Q: The target is an iron transporter from Ichthyobacterium seriolicida, possibly just one domain of it: MPLEKMHRSVLDMKIGEIAIIMGYIDGDIPIRLLNMGCIPDGEVCLKCMSPFGDLLCLKLLDCDVAIRREEARKILLK

The starting design is a 94-residue minibinder: GQLEILKEIYEIYADMLAEKPRISEDELEIYMILMEMIRIMEEKPELFEDIEITLKKENGEYIIRFKAGKELKDKKLYELIEKLKEFIEKLLNQ

Co-folded model of the target and the binder:
């Protein structure tokens, strides 16, 4: 069963929401995302999302990052 | 039209942010400014009648210009444009 169908992803967050990262749809979290603070049991806050574009802005451990909807879909939440 | 140009500028900037390992508060603010300007243009395009937005690519670089008439009556739009001009200068100096 794909984990995506059983759990929310970052793409499902509302602006201002804080959630806890569970993991990544394809197994281990990529090193790029880990270096940004996207870690299991870590917090993520959706700071902004364009209604007409492809980019989300997130607050992670101690930095802000921009990711695309396709990547956001792969970051699963508890 | 000008809306399509502004949306193209937004997409160019979004692509740049997505490639960075992290973004600054200033970069987030500019991203939010572009979104707000697009929203305003969609709702009240008349506010942009005295504003000319141009985008062109020269020598592998993007050149973006905002020309305003003698007087902008919307203070919020004026402030957004001035902040955006500051960003464009910072981007070109990288």
């Amino acid at each position: 069963m794909p984990l995506e169908k059983m759990h929310r992803s970052v793409l499902d967050m509302k602006i201002g929401e804080i959630a806890i990262i569970m993991g990544y749809i394809d197994g281990d979290i990529p090193i790029r995302l880990l270096n940004m603070g996207c870690i299991p049991d870590g917090e993520v806050c959706l700071k902004c999302m364009s209604p007409f574009g492809d980019l989300l802005c997130l607050k992670l451990l101690d930095c802000d990052v921009a990711i695309r909807r396709e990547e956001a879909r792969k970051i699963l939440l508890k | 039209g000008q809306l399509e140009i502004l949306k193209e500028i937004y997409e160019i900037y979004a692509d740049m942010l997505a490639e960075k390992p992290r973004i600054s508060e200033d970069e987030l603010e500019i991203y939010m400014i572009l979104m707000e300007m697009i929203r305003i243009m969609e709702e009240k395009p008349e506010l942009f009648e005295d504003i000319e937005i141009t985008l062109k690519k020269e020598n592998g670089e993007y050149i973006i210009r905002f020309k305003a008439g003698k007087e902008l009556k919307d203070k919020k739009l004026y402030e957004l444009i001035e902040k955006l001009k500051e960003f464009i200068e910072k981007l070109l100096n990288q």

Where do they meet?

A: The target offers a strand surface, including Cys48, Ser50, Leu55, Cys57, Asp64 to Ala66 and Arg68, beside a loop from Pro51 to Asp54 that carries Phe52. Its helical residues Arg32 and Met36 lie nearby. The binder covers this site with its first two helices and the loop between them. All structures and binding effects here are computed estimates that no experiment has checked.

Q: How would binding shift if the binder took on Tyr10Ala?

A: It is predicted to weaken. Tyr10, in the first helix, hydrogen-bonds to target Ser50 and rests against Phe52 and Gly53. Alanine has neither hydroxyl nor ring, and the mutant cannot be docked reliably, suggesting that this starting interface depends on that grip. The starting sequence remains the working design.

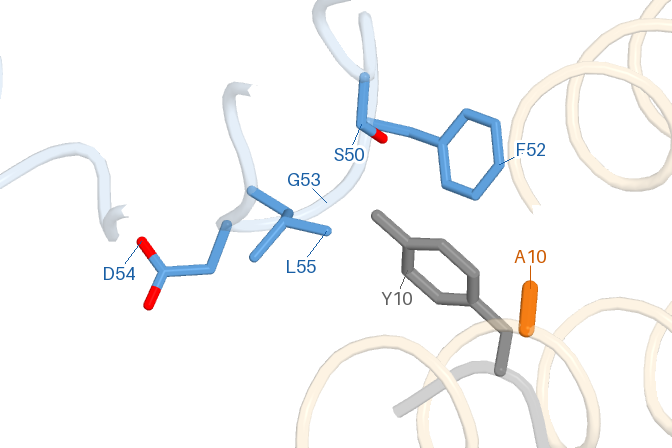
Tyr10Ala near target Ser50, Phe52 and Gly53, with the old side chain gray, the new one orange and target residues blue. Throughout, dashed lines are the polar contacts of just the one model drawn; the discussion ignores those that don't recur across predictions.

Q: How does Pro21Lys alter the way the binder recognises the target?

A: Predicted recognition worsens. Pro21, in the connecting loop, only grazes target Met36 and Val65. With lysine no dependable complex emerges, so the substitution is dropped. A long, charged side chain may suit those nonpolar neighbours poorly.

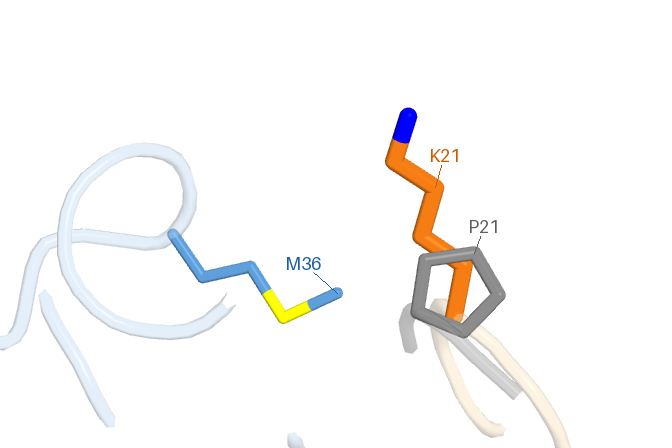
Pro21Lys beside target Met36.

Q: Does Pro21Gly disrupt the binder's association with the target?

A: No, association is predicted to be greatly promoted. Gly21 forms a backbone-to-backbone hydrogen bond with target Ala66, and binder Arg22 settles against target Met36, although binder Met35 leaves target Phe52. Proline has a constrained backbone and no amide hydrogen. Lysine also removes those limits, so glycine's tiny size or extra flexibility probably matters too. This becomes the working design.

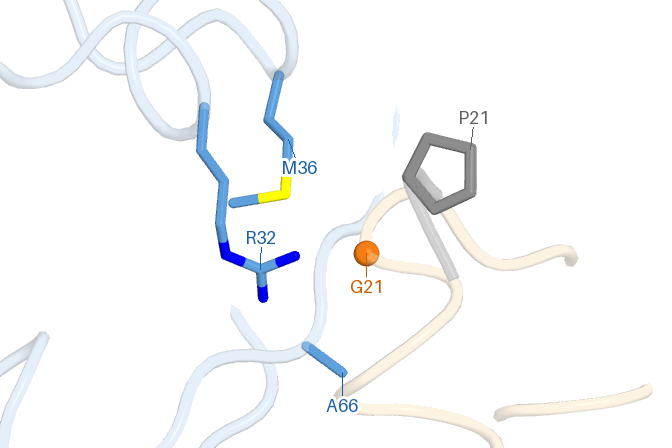
Pro21Gly with target Arg32, Met36 and Ala66.

Q: Quick question: does Ala14His make the binder bind better?

A: No, predicted binding is far worse. Ala14, in the first helix, lies against target Leu55. Histidine keeps that contact and hydrogen-bonds to target Asp54, but binder Tyr31 loses its bond to the target Leu55 backbone, and binder Glu25 nears the like-charged target Asp64. The ring may shift the fit at a cost its new bonds cannot repay. Ala14 stays.

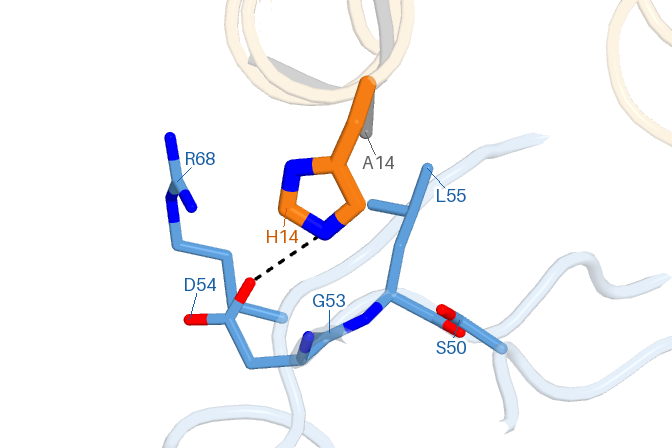
Ala14His near target Asp54 and Leu55.

Q: What would Asp15Asn/Ala18Val/Glu19Gln/Met32Tyr do to binding?

A: It would likely weaken sharply. In the first helix, Gln19 gives up glutamate's salt bridge to target Arg68, while Asn15 hydrogen-bonds to that arginine. Val18 touches target Ala66 to Arg68 but lacks alanine's backbone bond to target Arg32. In the second helix, Tyr32 leans on target Cys48. Binder Leu17 and Tyr31 also lose interactions with target Leu55. Removing negative charge beside an arginine could hurt, but no substitution is isolated, and none is kept.

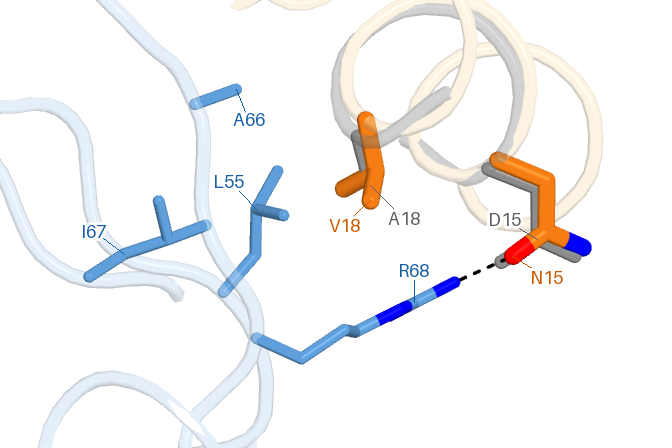
Ala18Val and Asp15Asn near target Ala66, Ile67 and Arg68.

Q: How does Tyr31Glu affect recognition?

A: Predicted recognition is essentially unchanged. Tyr31, in the second helix, covers target Cys48, Leu55 and Cys57 and bonds to the Leu55 backbone. Glutamate retains only the Cys48 contact, while binder Met35 moves from target Ser50 to Phe52. The ring seems dispensable despite its broad contact, but the working design stays as it is.

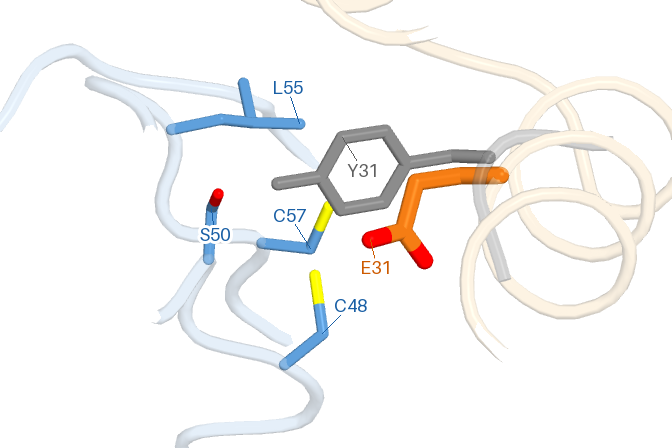
Tyr31Glu with target Cys48, Leu55 and Cys57.

Q: Does Glu8Lys/Tyr10Ala/Tyr31Val/Met41Tyr disrupt association?

A: No, the prediction is that association is promoted. Ala10 loses the hydrogen bond to target Ser50 but still touches Phe52, and Val31 keeps contact with target Leu55. Positions 8 and 41 have no lasting target contact before or after. Binder Glu11 and Ala14 now reach target Phe52, and Glu11 bonds to the Gly53 backbone, though binder Leu17 leaves target Leu55.

Removing both tyrosines may let the first helix settle differently, but credit belongs to the set, which enters the working design. Tyr10Ala alone was unfavourable in the starting sequence, so its context evidently matters.

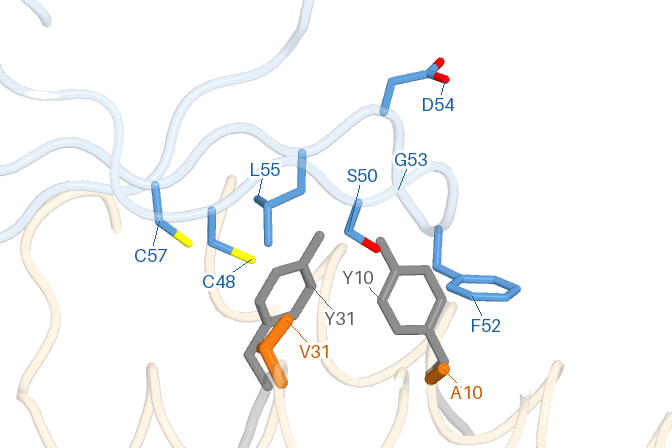
Tyr31Val and Tyr10Ala around target Ser50, Phe52 and Leu55.

Q: Does Ala14Asp make it bind better?

A: Yes, predicted binding goes up. Asp14 gives up alanine's contact with target Phe52 but stays against Leu55 and hydrogen-bonds to Ser50 and the Gly53 backbone. Binder Glu11 loses its own bond to that backbone, while binder Leu17 regains target Leu55. A short carboxylate seems to suit the hydroxyl and backbone here, taking up the target serine once held by Tyr10. The bulkier histidine, tried with Tyr10 still present, bonded to target Asp54 instead. Asp14 is carried forward.

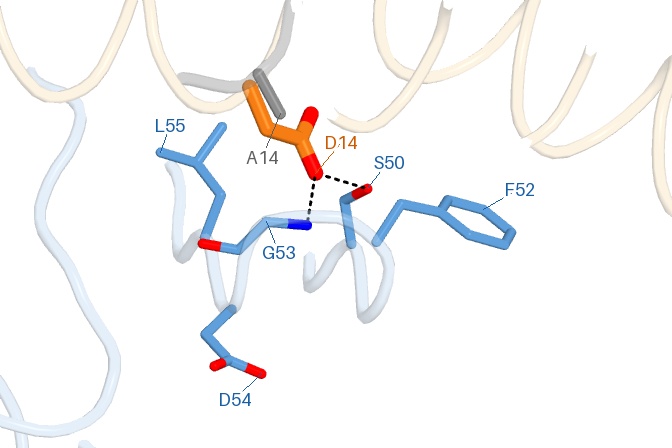
Ala14Asp with target Ser50, Gly53 and Leu55.

Q: How would binding shift with Glu86Asn?

A: It would probably not shift. Position 86 is in the binder's fourth helix, where neither residue engages the target, so its charge seems to matter little. Glu86 stays.

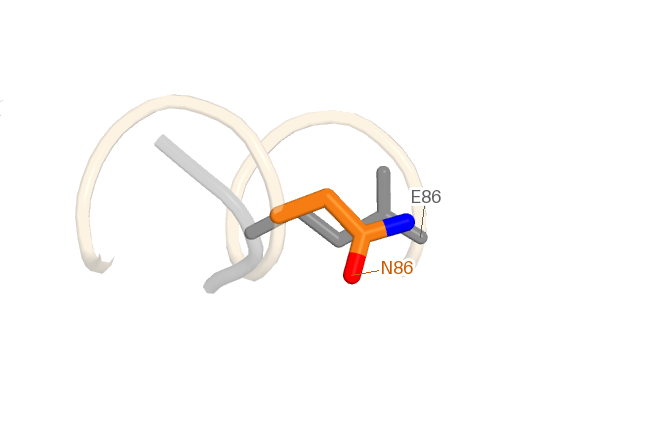
Glu86Asn, with no target residue close enough to draw.

Q: How does Ala68Ile alter recognition?

A: Modelled recognition is about the same. This position in the binder's second strand is away from the interface, and the larger side chain finds no target partner. Ala68 stays.

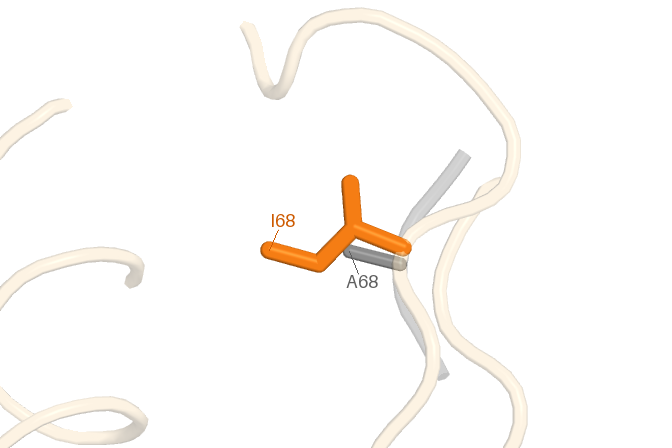
Ala68Ile, with no target residue in range.

Q: Does Asp15Glu/Leu17Arg/Glu19Gln/Glu25Thr disrupt association?

A: Yes, severely, according to the prediction. In the working design, Asp15 forms a salt bridge with target Arg68, Leu17 lies against target Leu55, Glu19 brushes target Arg32, and Glu25 sits near target Asp64. The mutant has no trustworthy docked structure. Threonine should remove a repulsion, but arginine puts charge at a hydrophobic contact, and a longer acid at 15 might misalign the bridge. The cause is unresolved, and the set is discarded.

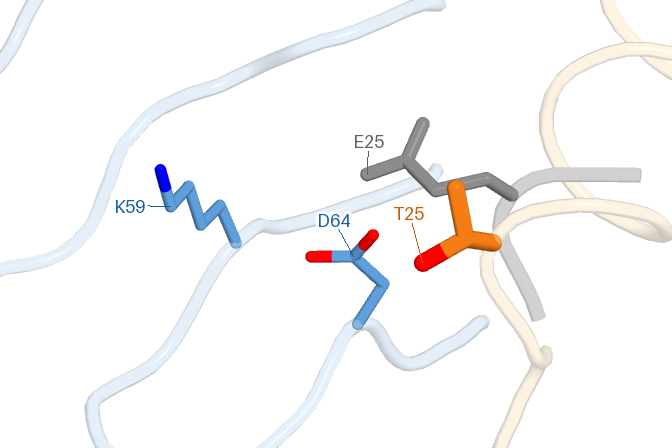
Glu25Thr near target Lys59 and Asp64.

Q: Does Ala10Trp/Asp14Pro/Ala18Gly/Glu19Gly make it bind better?

A: No, it is expected to bind far worse, and its placement is uncertain. Proline cannot supply the side-chain bonds that Asp14 makes to target Ser50 and Gly53, and tryptophan adds bulk where Ala10 meets target Phe52. The glycines replace residues beside target Arg32 and Arg68. Proline and glycine also tend to destabilise helices, so the first helix itself may suffer. None is kept.

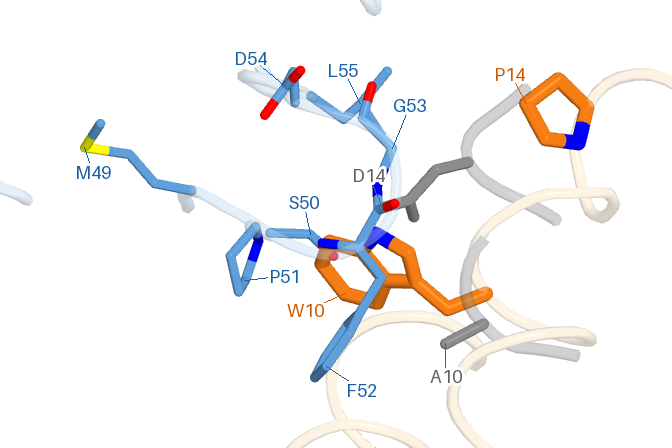
Asp14Pro and Ala10Trp, laid onto the earlier design's pose, near target Ser50, Phe52 and Gly53.

Q: How would binding respond to Glu11Gln/Arg22Gln/Ile23Val/Ile38Arg?

A: It would likely weaken a great deal. Gln11 loses target Phe52, and Gln22 trades target Met36 for Cys63. In the loop, Val23 keeps the backbone bond to target Asp64 but loses isoleucine's reach to Cys57 and Ala66. Arg38, in the second helix, still touches target Phe52 and bonds to the Pro51 backbone. Binder Leu3 and Leu6 now meet target Phe52, while binder Asp14 loses target Gly53. This suggests a shifted fit, with no single cause established. The working design is unchanged.

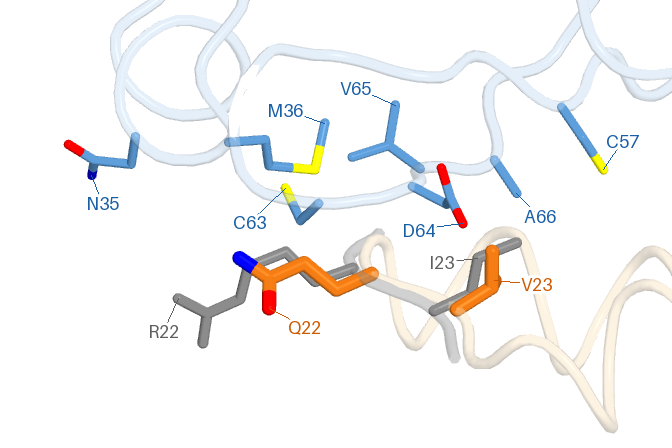
Ile23Val and Arg22Gln near target Met36, Cys57 and Cys63 to Ala66.

Q: How does Leu80Gln change recognition?

A: Recognition is predicted to hold steady. Neither residue reaches the target from the binder's fourth helix, which probably explains why the added polarity has little effect. Leu80 stays.

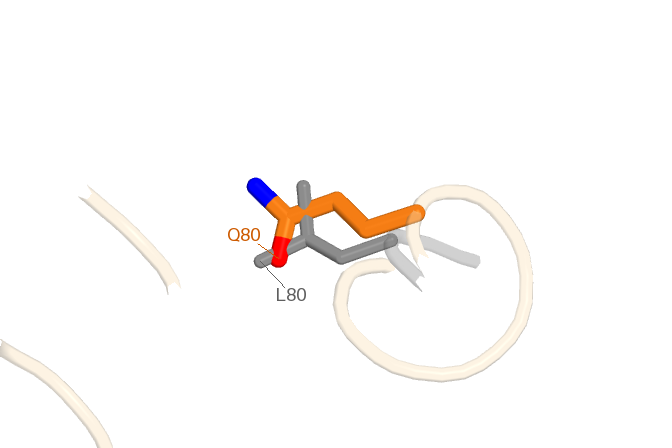
Leu80Gln, with no target residue near enough to show.

Q: Does Ile88Leu disrupt association?

A: No, computed association is about the same. This swaps similar hydrophobic residues in the fourth helix, both out of contact with the target. Ile88 stays.

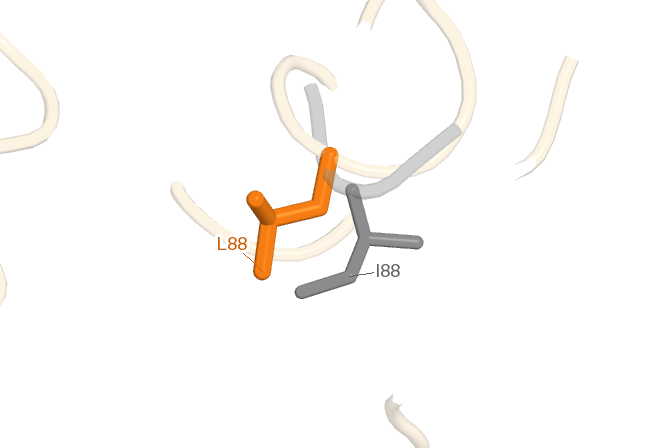
Ile88Leu, with no target residue within drawing distance.

Q: Does Ile38Leu make it bind better?

A: No, predicted binding is far worse. Ile38 rests against target Phe52, and leucine touches both Phe52 and Pro51. Binder Val31 and Met35 gain target Cys48, but binder Glu11 loses target Phe52 and Met35 loses target Ser50. The contacts do not fully explain so large a drop. Isoleucine's branching may seat the target loop better, and the mutant containing Arg38 also reached Pro51 and fared badly. Ile38 stays.

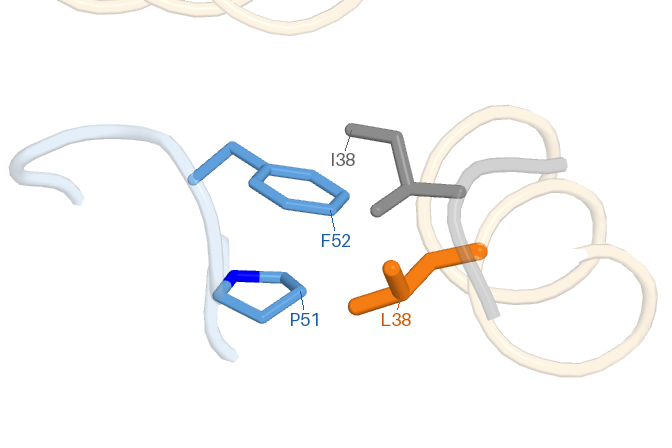
Ile38Leu beside target Pro51 and Phe52, with the old binder laid onto the new pose.

Q: How would binding shift if the binder took on Met32Leu?

A: It would probably stay level. Both side chains lie against target Cys48 from the second helix, so either medium-sized hydrophobic residue appears adequate. Met32 stays.

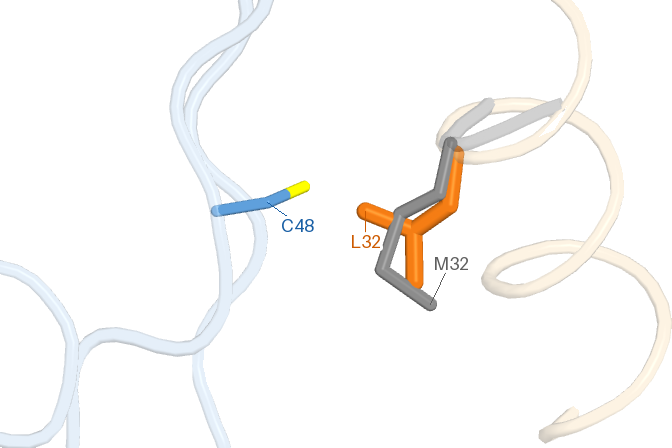
Met32Leu beside target Cys48.

Q: How does Val31Phe alter recognition?

A: Predicted recognition worsens greatly. Val31 now only skims target Cys48, Ser50, Leu55 and Cys57. Phenylalanine presses against them all, but binder Asp14 loses its bond and contact with target Gly53. Binder Glu25 moves away from target Asp64, evidently without making up the loss. Tyrosine was accommodated here before Asp14 arrived, so a ring may conflict specifically with the present arrangement. Val31 stays.

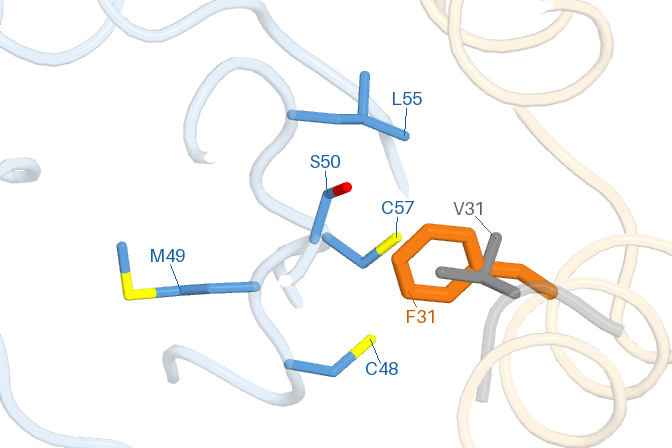
Val31Phe with target Cys48, Ser50, Leu55 and Cys57.

Q: Does Lys7Tyr/Leu17Tyr/Ala18Leu/Arg22Tyr disrupt association?

A: Yes, association is predicted to suffer badly, and no credible bound arrangement appears. The original residues all touch the target: Lys7 at Phe52, Leu17 at Leu55, Ala18 at Arg32 and Arg68, and Arg22 at Met36. Rigid rings and a larger residue at 18 may crowd the interface, though their effects cannot be separated. The set is dropped.

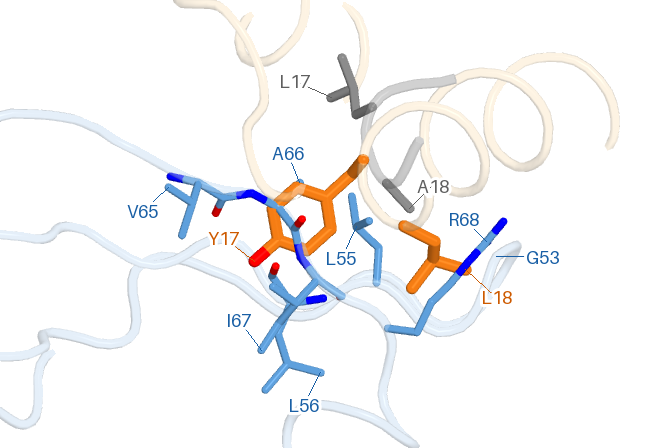
Leu17Tyr and Ala18Leu, laid onto the earlier design's pose, near target Leu55, Ala66 and Arg68.

Q: Which design comes out best overall?

A: The one carrying Glu8Lys/Tyr10Ala/Ala14Asp/Pro21Gly/Tyr31Val/Met41Tyr. It is predicted to bind far better than the start, with a confidently modelled interface: GQLEILKKIAEIYDDMLAEKGRISEDELEIVMILMEMIRIYEEKPELFEDIEITLKKENGEYIIRFKAGKELKDKKLYELIEKLKEFIEKLLNQ

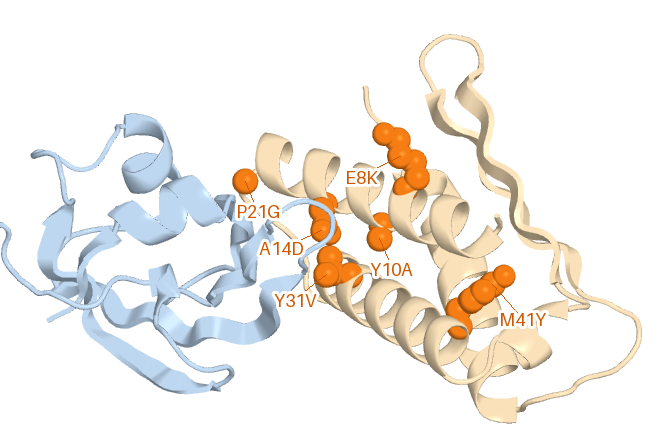
The whole final complex, with the target pale blue, the binder pale orange and side chains that differ from the start as orange spheres.

Q: What does this target want from a binder?

A: The predictions favour a loop that pairs with the target's strand backbone, with glycine at binder position 21 bonding to Ala66 and isoleucine at 23 bonding to Asp64 while covering Cys57. They also favour a short acid at 14 for target Ser50 and Gly53, with small residues at 10 and 31 in that setting.

Around these, the best model holds target Phe52 with binder Lys7, Ala10, Glu11 and Ile38, where even leucine is a poor replacement. Binder Leu17, Leu28, Met35 and methionine or leucine at 32 supply nonpolar cover for the target strands. Binder Asp15 and Ala18 meet target Arg68, though their individual worth is untested.

The predictions argue against lysine or proline at 21, histidine at 14, and phenylalanine at 31 alongside Asp14. Less directly, they disfavour helix breakers in the first helix and extra bulk at 17 and 18. Single changes away from the interface make little difference, and added contacts tend not to help when they displace existing backbone hydrogen bonds.